# Editing a minibinder against rRNA small subunit methyltransferase F RNA-binding PUA-like domain-containing protein

Target sequence: MRAFILKYLRDRFSIQKKIFSNYSFIIKGEKIWIVYKDVLEKNLDGLNIESVGLLFGRYFKRQERFKPTTNALQIFGRYATKNIVELNEKEKDMYIKGYDLEKKLNLEEGYVIIKFKNDILGCGLYRNGKIKNQIPKARKIF

Starting binder: MELSEILREFRRFIDLEAELAKRAGRRISPKEAKEIVKSYAGFYLGLVKTAEEARELLSEAREIAKFFYSIFYGVDLLQ

Predicted starting complex, target first:
Amino acid sequence: MRAFILKYLRDRFSIQKKIFSNYSFIIKGEKIWIVYKDVLEKNLDGLNIESVGLLFGRYFKRQERFKPTTNALQIFGRYATKNIVELNEKEKDMYIKGYDLEKKLNLEEGYVIIKFKNDILGCGLYRNGKIKNQIPKARKIF
Amino acid sequence: MELSEILREFRRFIDLEAELAKRAGRRISPKEAKEIVKSYAGFYLGLVKTAEEARELLSEAREIAKFFYSIFYGVDLLQ
């Protein structure tokens, strides 16, 4: 799983595998968690151990497809140099409200990193001149 | 990574989430606010060097969650 994730990130986003040299990936069903290798001992009083690490993405075994989470891209997307979509102000406003974007790009179909100025807003799905919004359902209210 | 940098990054991502919601005219539910704070705190807990740093990060996370609620609802923790 690690080699697959690192290959995908390199091939799709040009994120170098060395960025992850101090991290481990933990697979729990379809969910893939990232955690720093030297995780503290669990003598942290009052802590819920399930709170350590970040949900990095999901692996859909049938499609052999990895989907990074918005939080993963917000933290690690700064190291990407490929398949980044920079939005203007109007597009950004539509995107954060949950709308899909009509935008023809010279990119391969697949997941893209959505960026506005210095901020990564999340993940999009580019297909046929259109970016499908991938903002988590819980963040689309209002 | 030093604790001060960890706390700065943590606060920056939370501030970004709040700003994006405000610009979209969205309110973030108390449940959603809690999940957002927990997600970032969970990541940075793996980066702290000591139990004392972990406690400090979690204390900051709790204060940020209370502040997040108060921004969007005006009544943060009456439940």

All structures and binding outcomes here come from computation, not measurement.

## S39I

Binder Ser39, in helix 2, hydrogen-bonds to target Asn71. Swapping it for isoleucine is predicted to improve binding, and this candidate becomes the parent for further edits. Ile39 rests against Asn71, suggesting that packing is worth more here than the hydrogen bond.

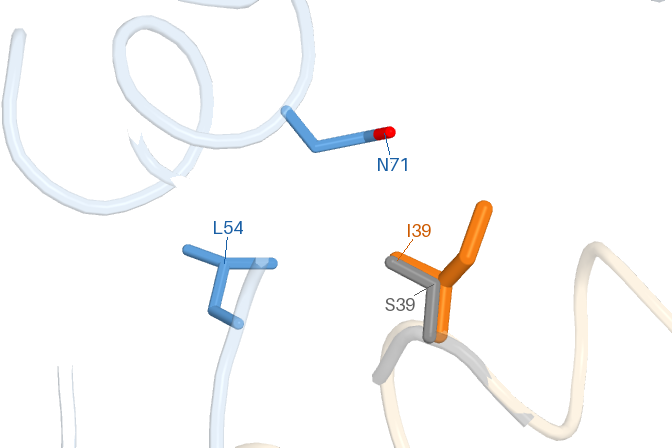
S39I, with the old side chain in gray, the new one in orange, and target Leu54 and Asn71 in blue. Dashes in these pictures mark polar contacts in a single prediction; the text counts only contacts that most of the models share.

## E32R + K49Q

Binder Glu32 and Lys49 only graze target Ala138 and Lys42, respectively. Predicted affinity is essentially unchanged, so the parent stays. Arg32 lies against target Arg139, where charge repulsion may cancel the added packing, and Gln49 makes no lasting contact.

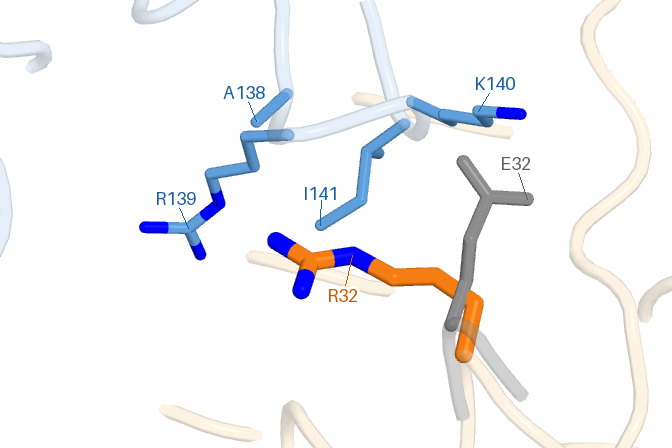
E32R beside target Ala138, Arg139 and Lys140.

## L16Q + K49D

Leu16, in binder helix 1, leans on target Asp119, while the binder's Lys49 brushes target Lys42. The candidate underperforms in silico. Gln16 keeps its neighbor and hydrogen-bonds to the backbone of target Ile120, but Asp49 has no steady partner, and binder Arg23 loses a salt bridge to target Glu89. The new bond may not repay those losses.

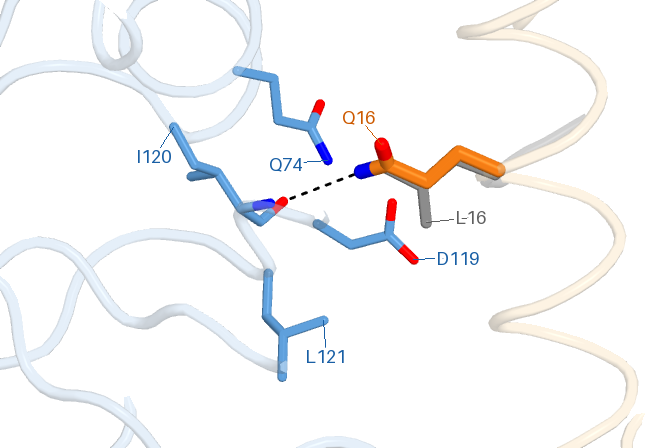
L16Q near target Asp119 and Ile120.

## F43V + L58Y

Binder Phe43 nestles among target Tyr23, Leu54, Ile75 and Phe76, and Leu58, in binder helix 3, touches target Leu47. Predicted affinity falls sharply, and no reliable bound arrangement emerges. Valine probably underfills the hydrophobic pocket, though the bulkier tyrosine could also contribute.

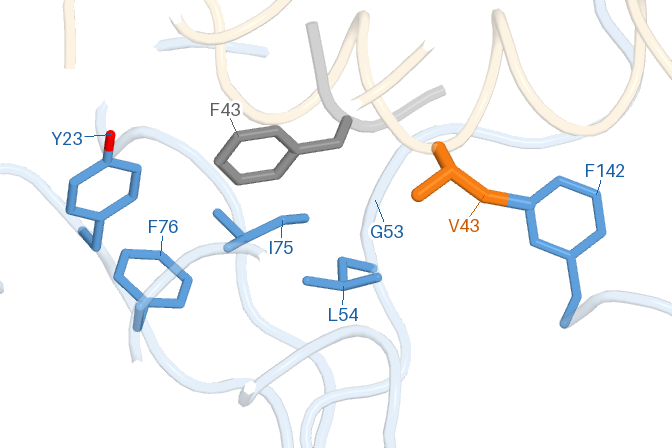
F43V among target Tyr23, Leu54, Ile75 and Phe76.

## A24L + G25W + A54W

In the binder, Ala24 touches target Ile96, loop residue Gly25 has no regular partner, and Ala54 skims target Leu44 and Leu47. With all three enlarged, predicted binding is much weaker. Crowding is plausible, but the binder's placement is too uncertain to tell.

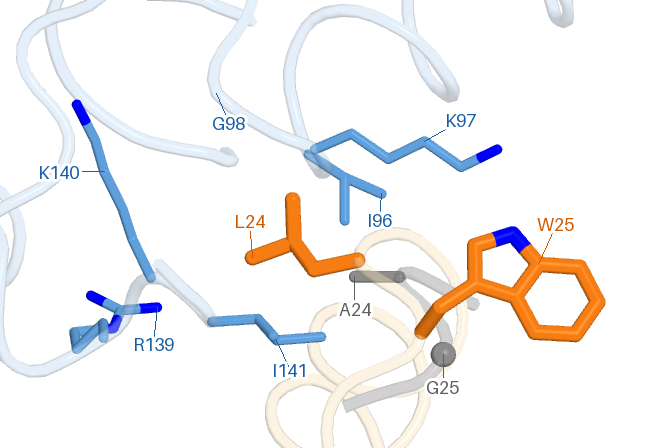
A24L and G25W overlaid on the parent's pose, near target Ile96, Lys97 and Lys140.

## Y40V + T50Y + R55K

Binder Tyr40 hydrogen-bonds to target Asn71 and Gln74 and packs against Ile75. The binder's Thr50 grazes target Leu44, and its Arg55 rests on target Leu47. The modelled interface deteriorates badly, leaving no trustworthy pose. Valine has neither tyrosine's reach nor its hydroxyl, a likely cost that cannot be separated from the other edits.

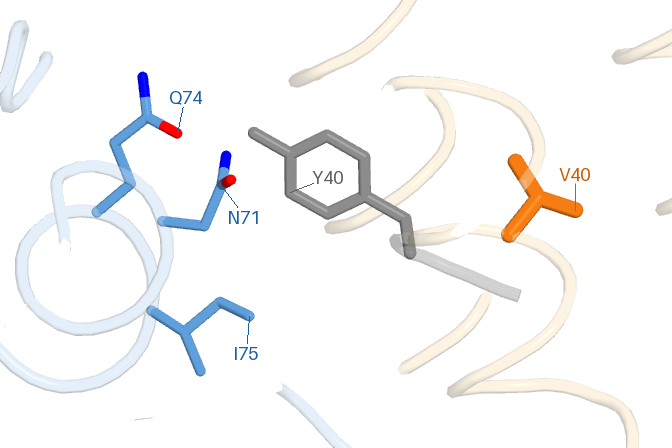
Y40V overlaid on the parent's pose, with target Asn71, Gln74 and Ile75.

## A24G

This edit removes the methyl group with which binder Ala24 meets target Ile96. Predicted binding holds about level, and the parent is kept. Gly24 only brushes target Ile96 and Lys97, so the methyl seems to contribute little.

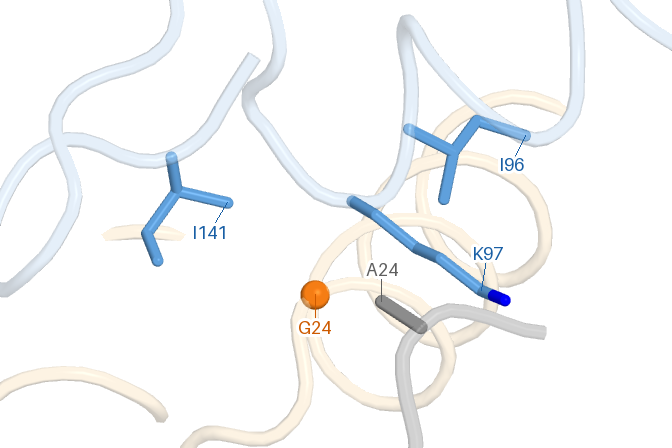
A24G beside target Ile96 and Lys97.

## F43H

Histidine replaces binder Phe43 in the target pocket lined by Tyr23, Leu54, Ile75 and Phe76. This single edit is predicted to impair binding severely. No dependable complex emerges, probably because a smaller, polar ring is a poor match for such hydrophobic surroundings.

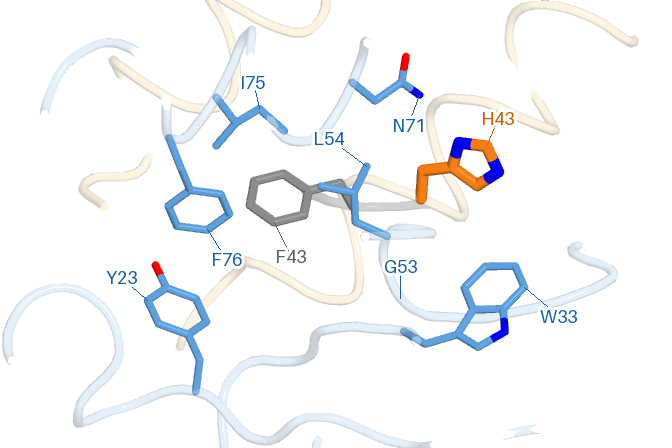
F43H with target Tyr23, Leu54, Ile75 and Phe76.

## E19W + K38Q + A51R

Binder Glu19 has no steady contact, Lys38 just reaches target Ser51, and Ala51 skims the target loop at Asn43, Leu44 and Leu47. Predicted affinity rises substantially, making this the new parent.

Trp19 lies against target Lys92, Ile96 and Phe116, and Gln38 meets target Glu50. Arg51 hydrogen-bonds to the target backbone at Asn43 and Asp45 while packing against Leu47. Binder Arg23 also gains a salt bridge to target Asp93. A broad ring and a long hydrogen-bond donor seem to reach underused surface, though no one edit can take the credit.

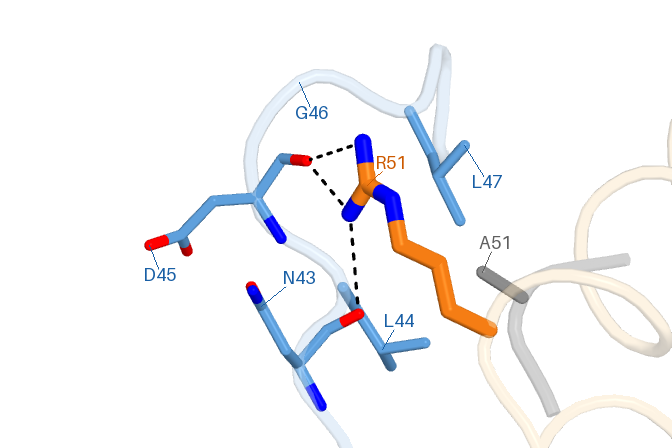
A51R alongside target Asn43, Asp45 and Leu47.

## R23K + F43H + R55P

Binder Arg23 pairs with target Asp93 and touches Ile96. The binder's Phe43 fills the pocket, and its Arg55 now only grazes target Leu47. This candidate falls far short of the parent in silico.

Lys23 loses the salt bridge, and Pro55 has no stable contact. His43 stays in the pocket, but both it and binder Gly42 lose their backbone hydrogen bonds to target Gly53. Histidine is suspect given its earlier result, and proline may also distort helix 3.

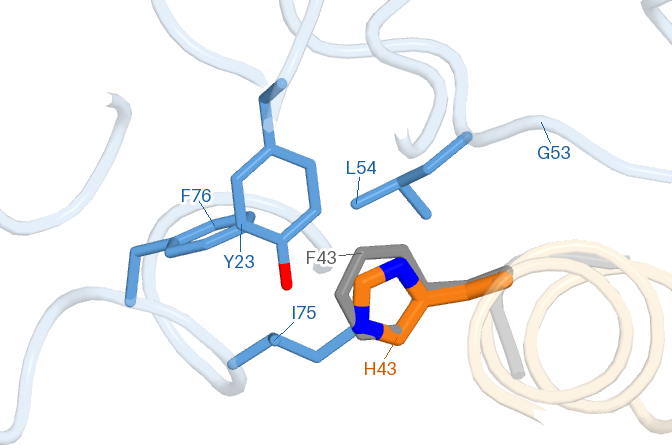
F43H near target Tyr23, Gly53 and Leu54.

## E9F + K34A + L58I

On the binder, Glu9 forms a salt bridge with target Arg78, Lys34 brushes target Glu50, and Leu58 sits against target Leu47. Predicted binding is far weaker. Phe9 touches Arg78, Ala34 has no partner, and Ile58 still meets Leu47. Losing the charge pair may matter, as may a lost backbone bond between binder Phe43 and target Gly53.

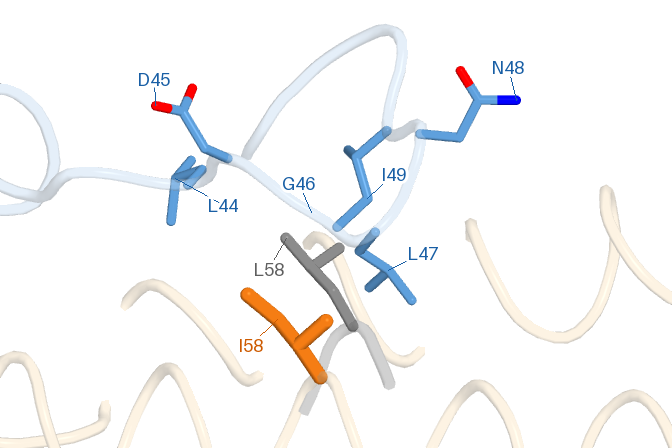
L58I near target Leu44, Leu47 and Ile49.

## L45E + R51Q

Binder Leu45 covers target Ile49 and Val52, while binder Arg51 holds the backbone of target Asn43 and Asp45. Predicted affinity drops steeply, and the binder cannot be placed with confidence. Glutamate brings charge to a hydrophobic patch, and glutamine may be too short to hold the loop; either could be responsible.

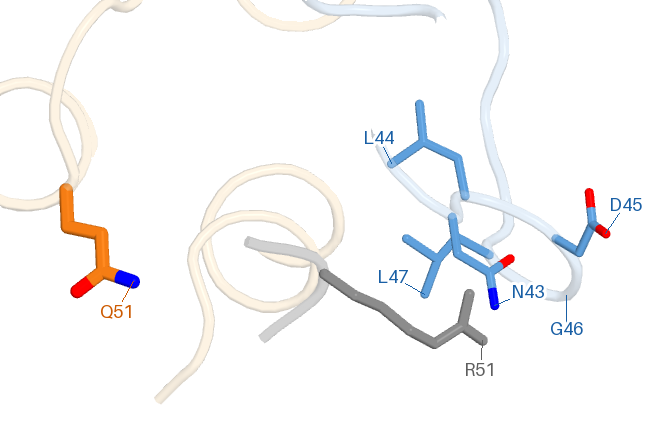
R51Q overlaid on the parent's pose, beside target Asn43, Asp45 and Leu47.

## R12W

Binder Arg12 makes a salt bridge with target Asp119 and a hydrogen bond to the backbone of target Asn118. Tryptophan here is predicted to impair binding. It hardly reaches Asp119, suggesting that aromatic bulk cannot replace those polar links.

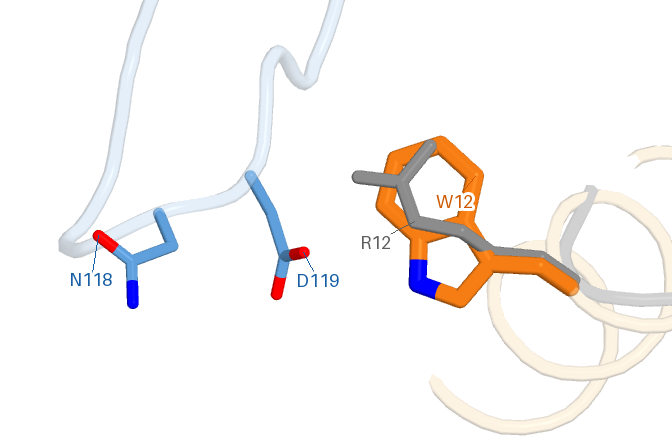
R12W next to target Asn118 and Asp119.

## E9T + L16R + G46A

Binder Glu9 pairs with target Arg78, Leu16 touches target Asp119, and the Gly46 backbone hydrogen-bonds to target Lys42. The modelled interface deteriorates greatly. With no credible pose to inspect, a lost salt bridge and crowding at binder position 46 remain only possibilities.

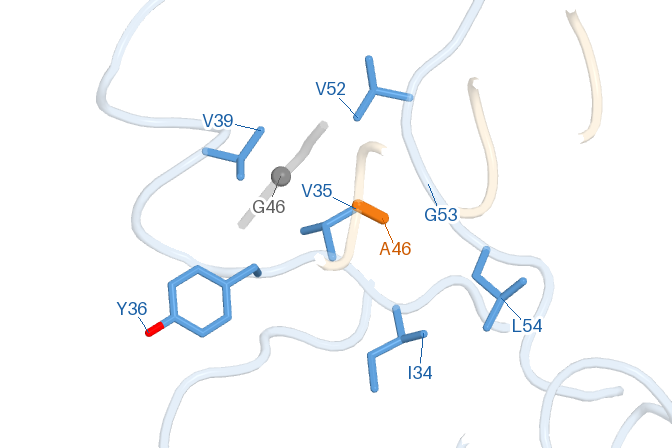
G46A near target Ile34, Tyr36 and Val52.

## F13L + E17N

Binder Phe13 packs against target Gln74 and Ile75, while binder Glu17 hydrogen-bonds to target Asn71 and pairs with Arg139. The candidate outperforms the parent in silico and replaces it. Leu13 keeps both of the ring's neighbors, and Asn17 hydrogen-bonds to target Gln74 and touches Phe142. Binder Leu16 and Tyr40 gain packing too, so the smaller side chains may allow a closer fit.

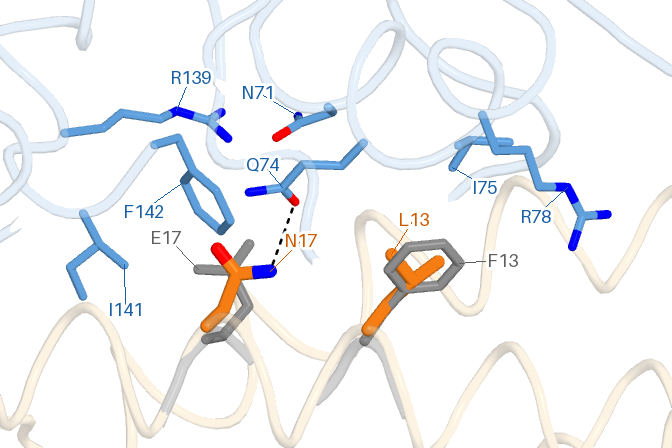
F13L and E17N with target Gln74, Ile75 and Phe142.

## E9N + L13A

Binder Glu9 still pairs with target Arg78, and Leu13 covers target Gln74 and Ile75. Shortening both makes predicted binding much weaker. Neither Asn9 nor Ala13 keeps a steady contact, presumably for lack of charge and reach, respectively.

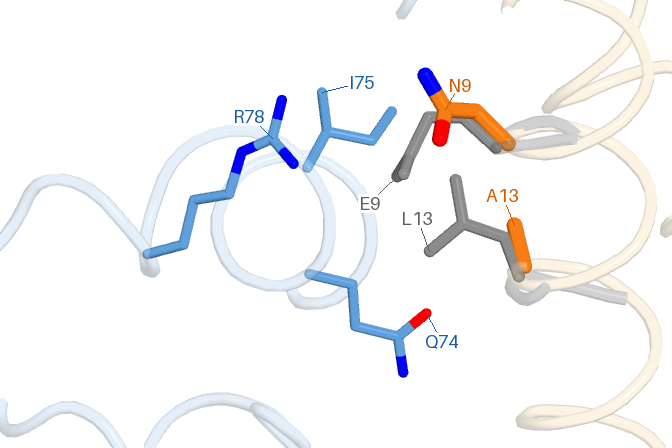
E9N and L13A near target Gln74, Ile75 and Arg78.

## A54E + L58M

Binder Ala54 lies at the edge of target Leu44 and Leu47, and binder Leu58 rests on the latter. Predicted affinity falls a long way. Neither new side chain holds a contact, and binder Arg51 loses its bonds to the target backbone. A charge beside the leucines, or methionine's different shape, may dislodge helix 3.

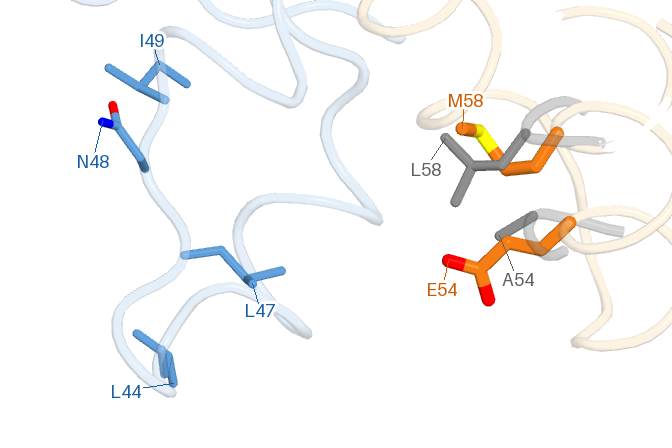
A54E and L58M beside target Leu44 and Leu47.

## The resulting design

The best design carries F13L + E17N + E19W + K38Q + S39I + A51R. Its predicted binding is far stronger than the starting binder's, and its interface is modelled with confidence.

Final sequence: MELSEILREFRRLIDLNAWLAKRAGRRISPKEAKEIVQIYAGFYLGLVKTREEARELLSEAREIAKFFYSIFYGVDLLQ

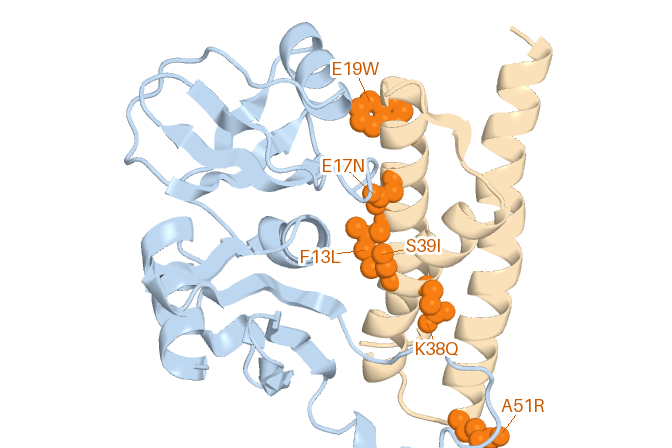
The final complex, with the target in pale blue, the binder in pale orange and changed side chains as orange spheres.

## What this target wants from a binder

The predictions favor a hydrophobic anchor on binder helix 2: Phe43 in the target's Tyr23, Leu54, Ile75 and Phe76 pocket, backed by main-chain hydrogen bonds to target Gly53. Nearby on the binder, isoleucine beats serine at 39, and Tyr40, Leu45 and Gly46 seem worth keeping, although they were only changed alongside other residues.

On binder helix 1, the favored pattern combines an acidic Glu9 facing target Arg78, polar Arg12 and Asn17, medium-sized hydrophobic residues at 13 and 16, and an aromatic Trp19. On helix 3, it has Arg51 bonding to the target loop's backbone, a small Ala54, and Leu58 against target Leu47. Apart from Arg12, these preferences rest on combined edits.

The predictions argue most directly against histidine at binder position 43 and tryptophan at 12. More tentatively, they discourage removing the charge at 9, putting acids beside hydrophobic patches, and adding bulk at 24, 25 and 54 together.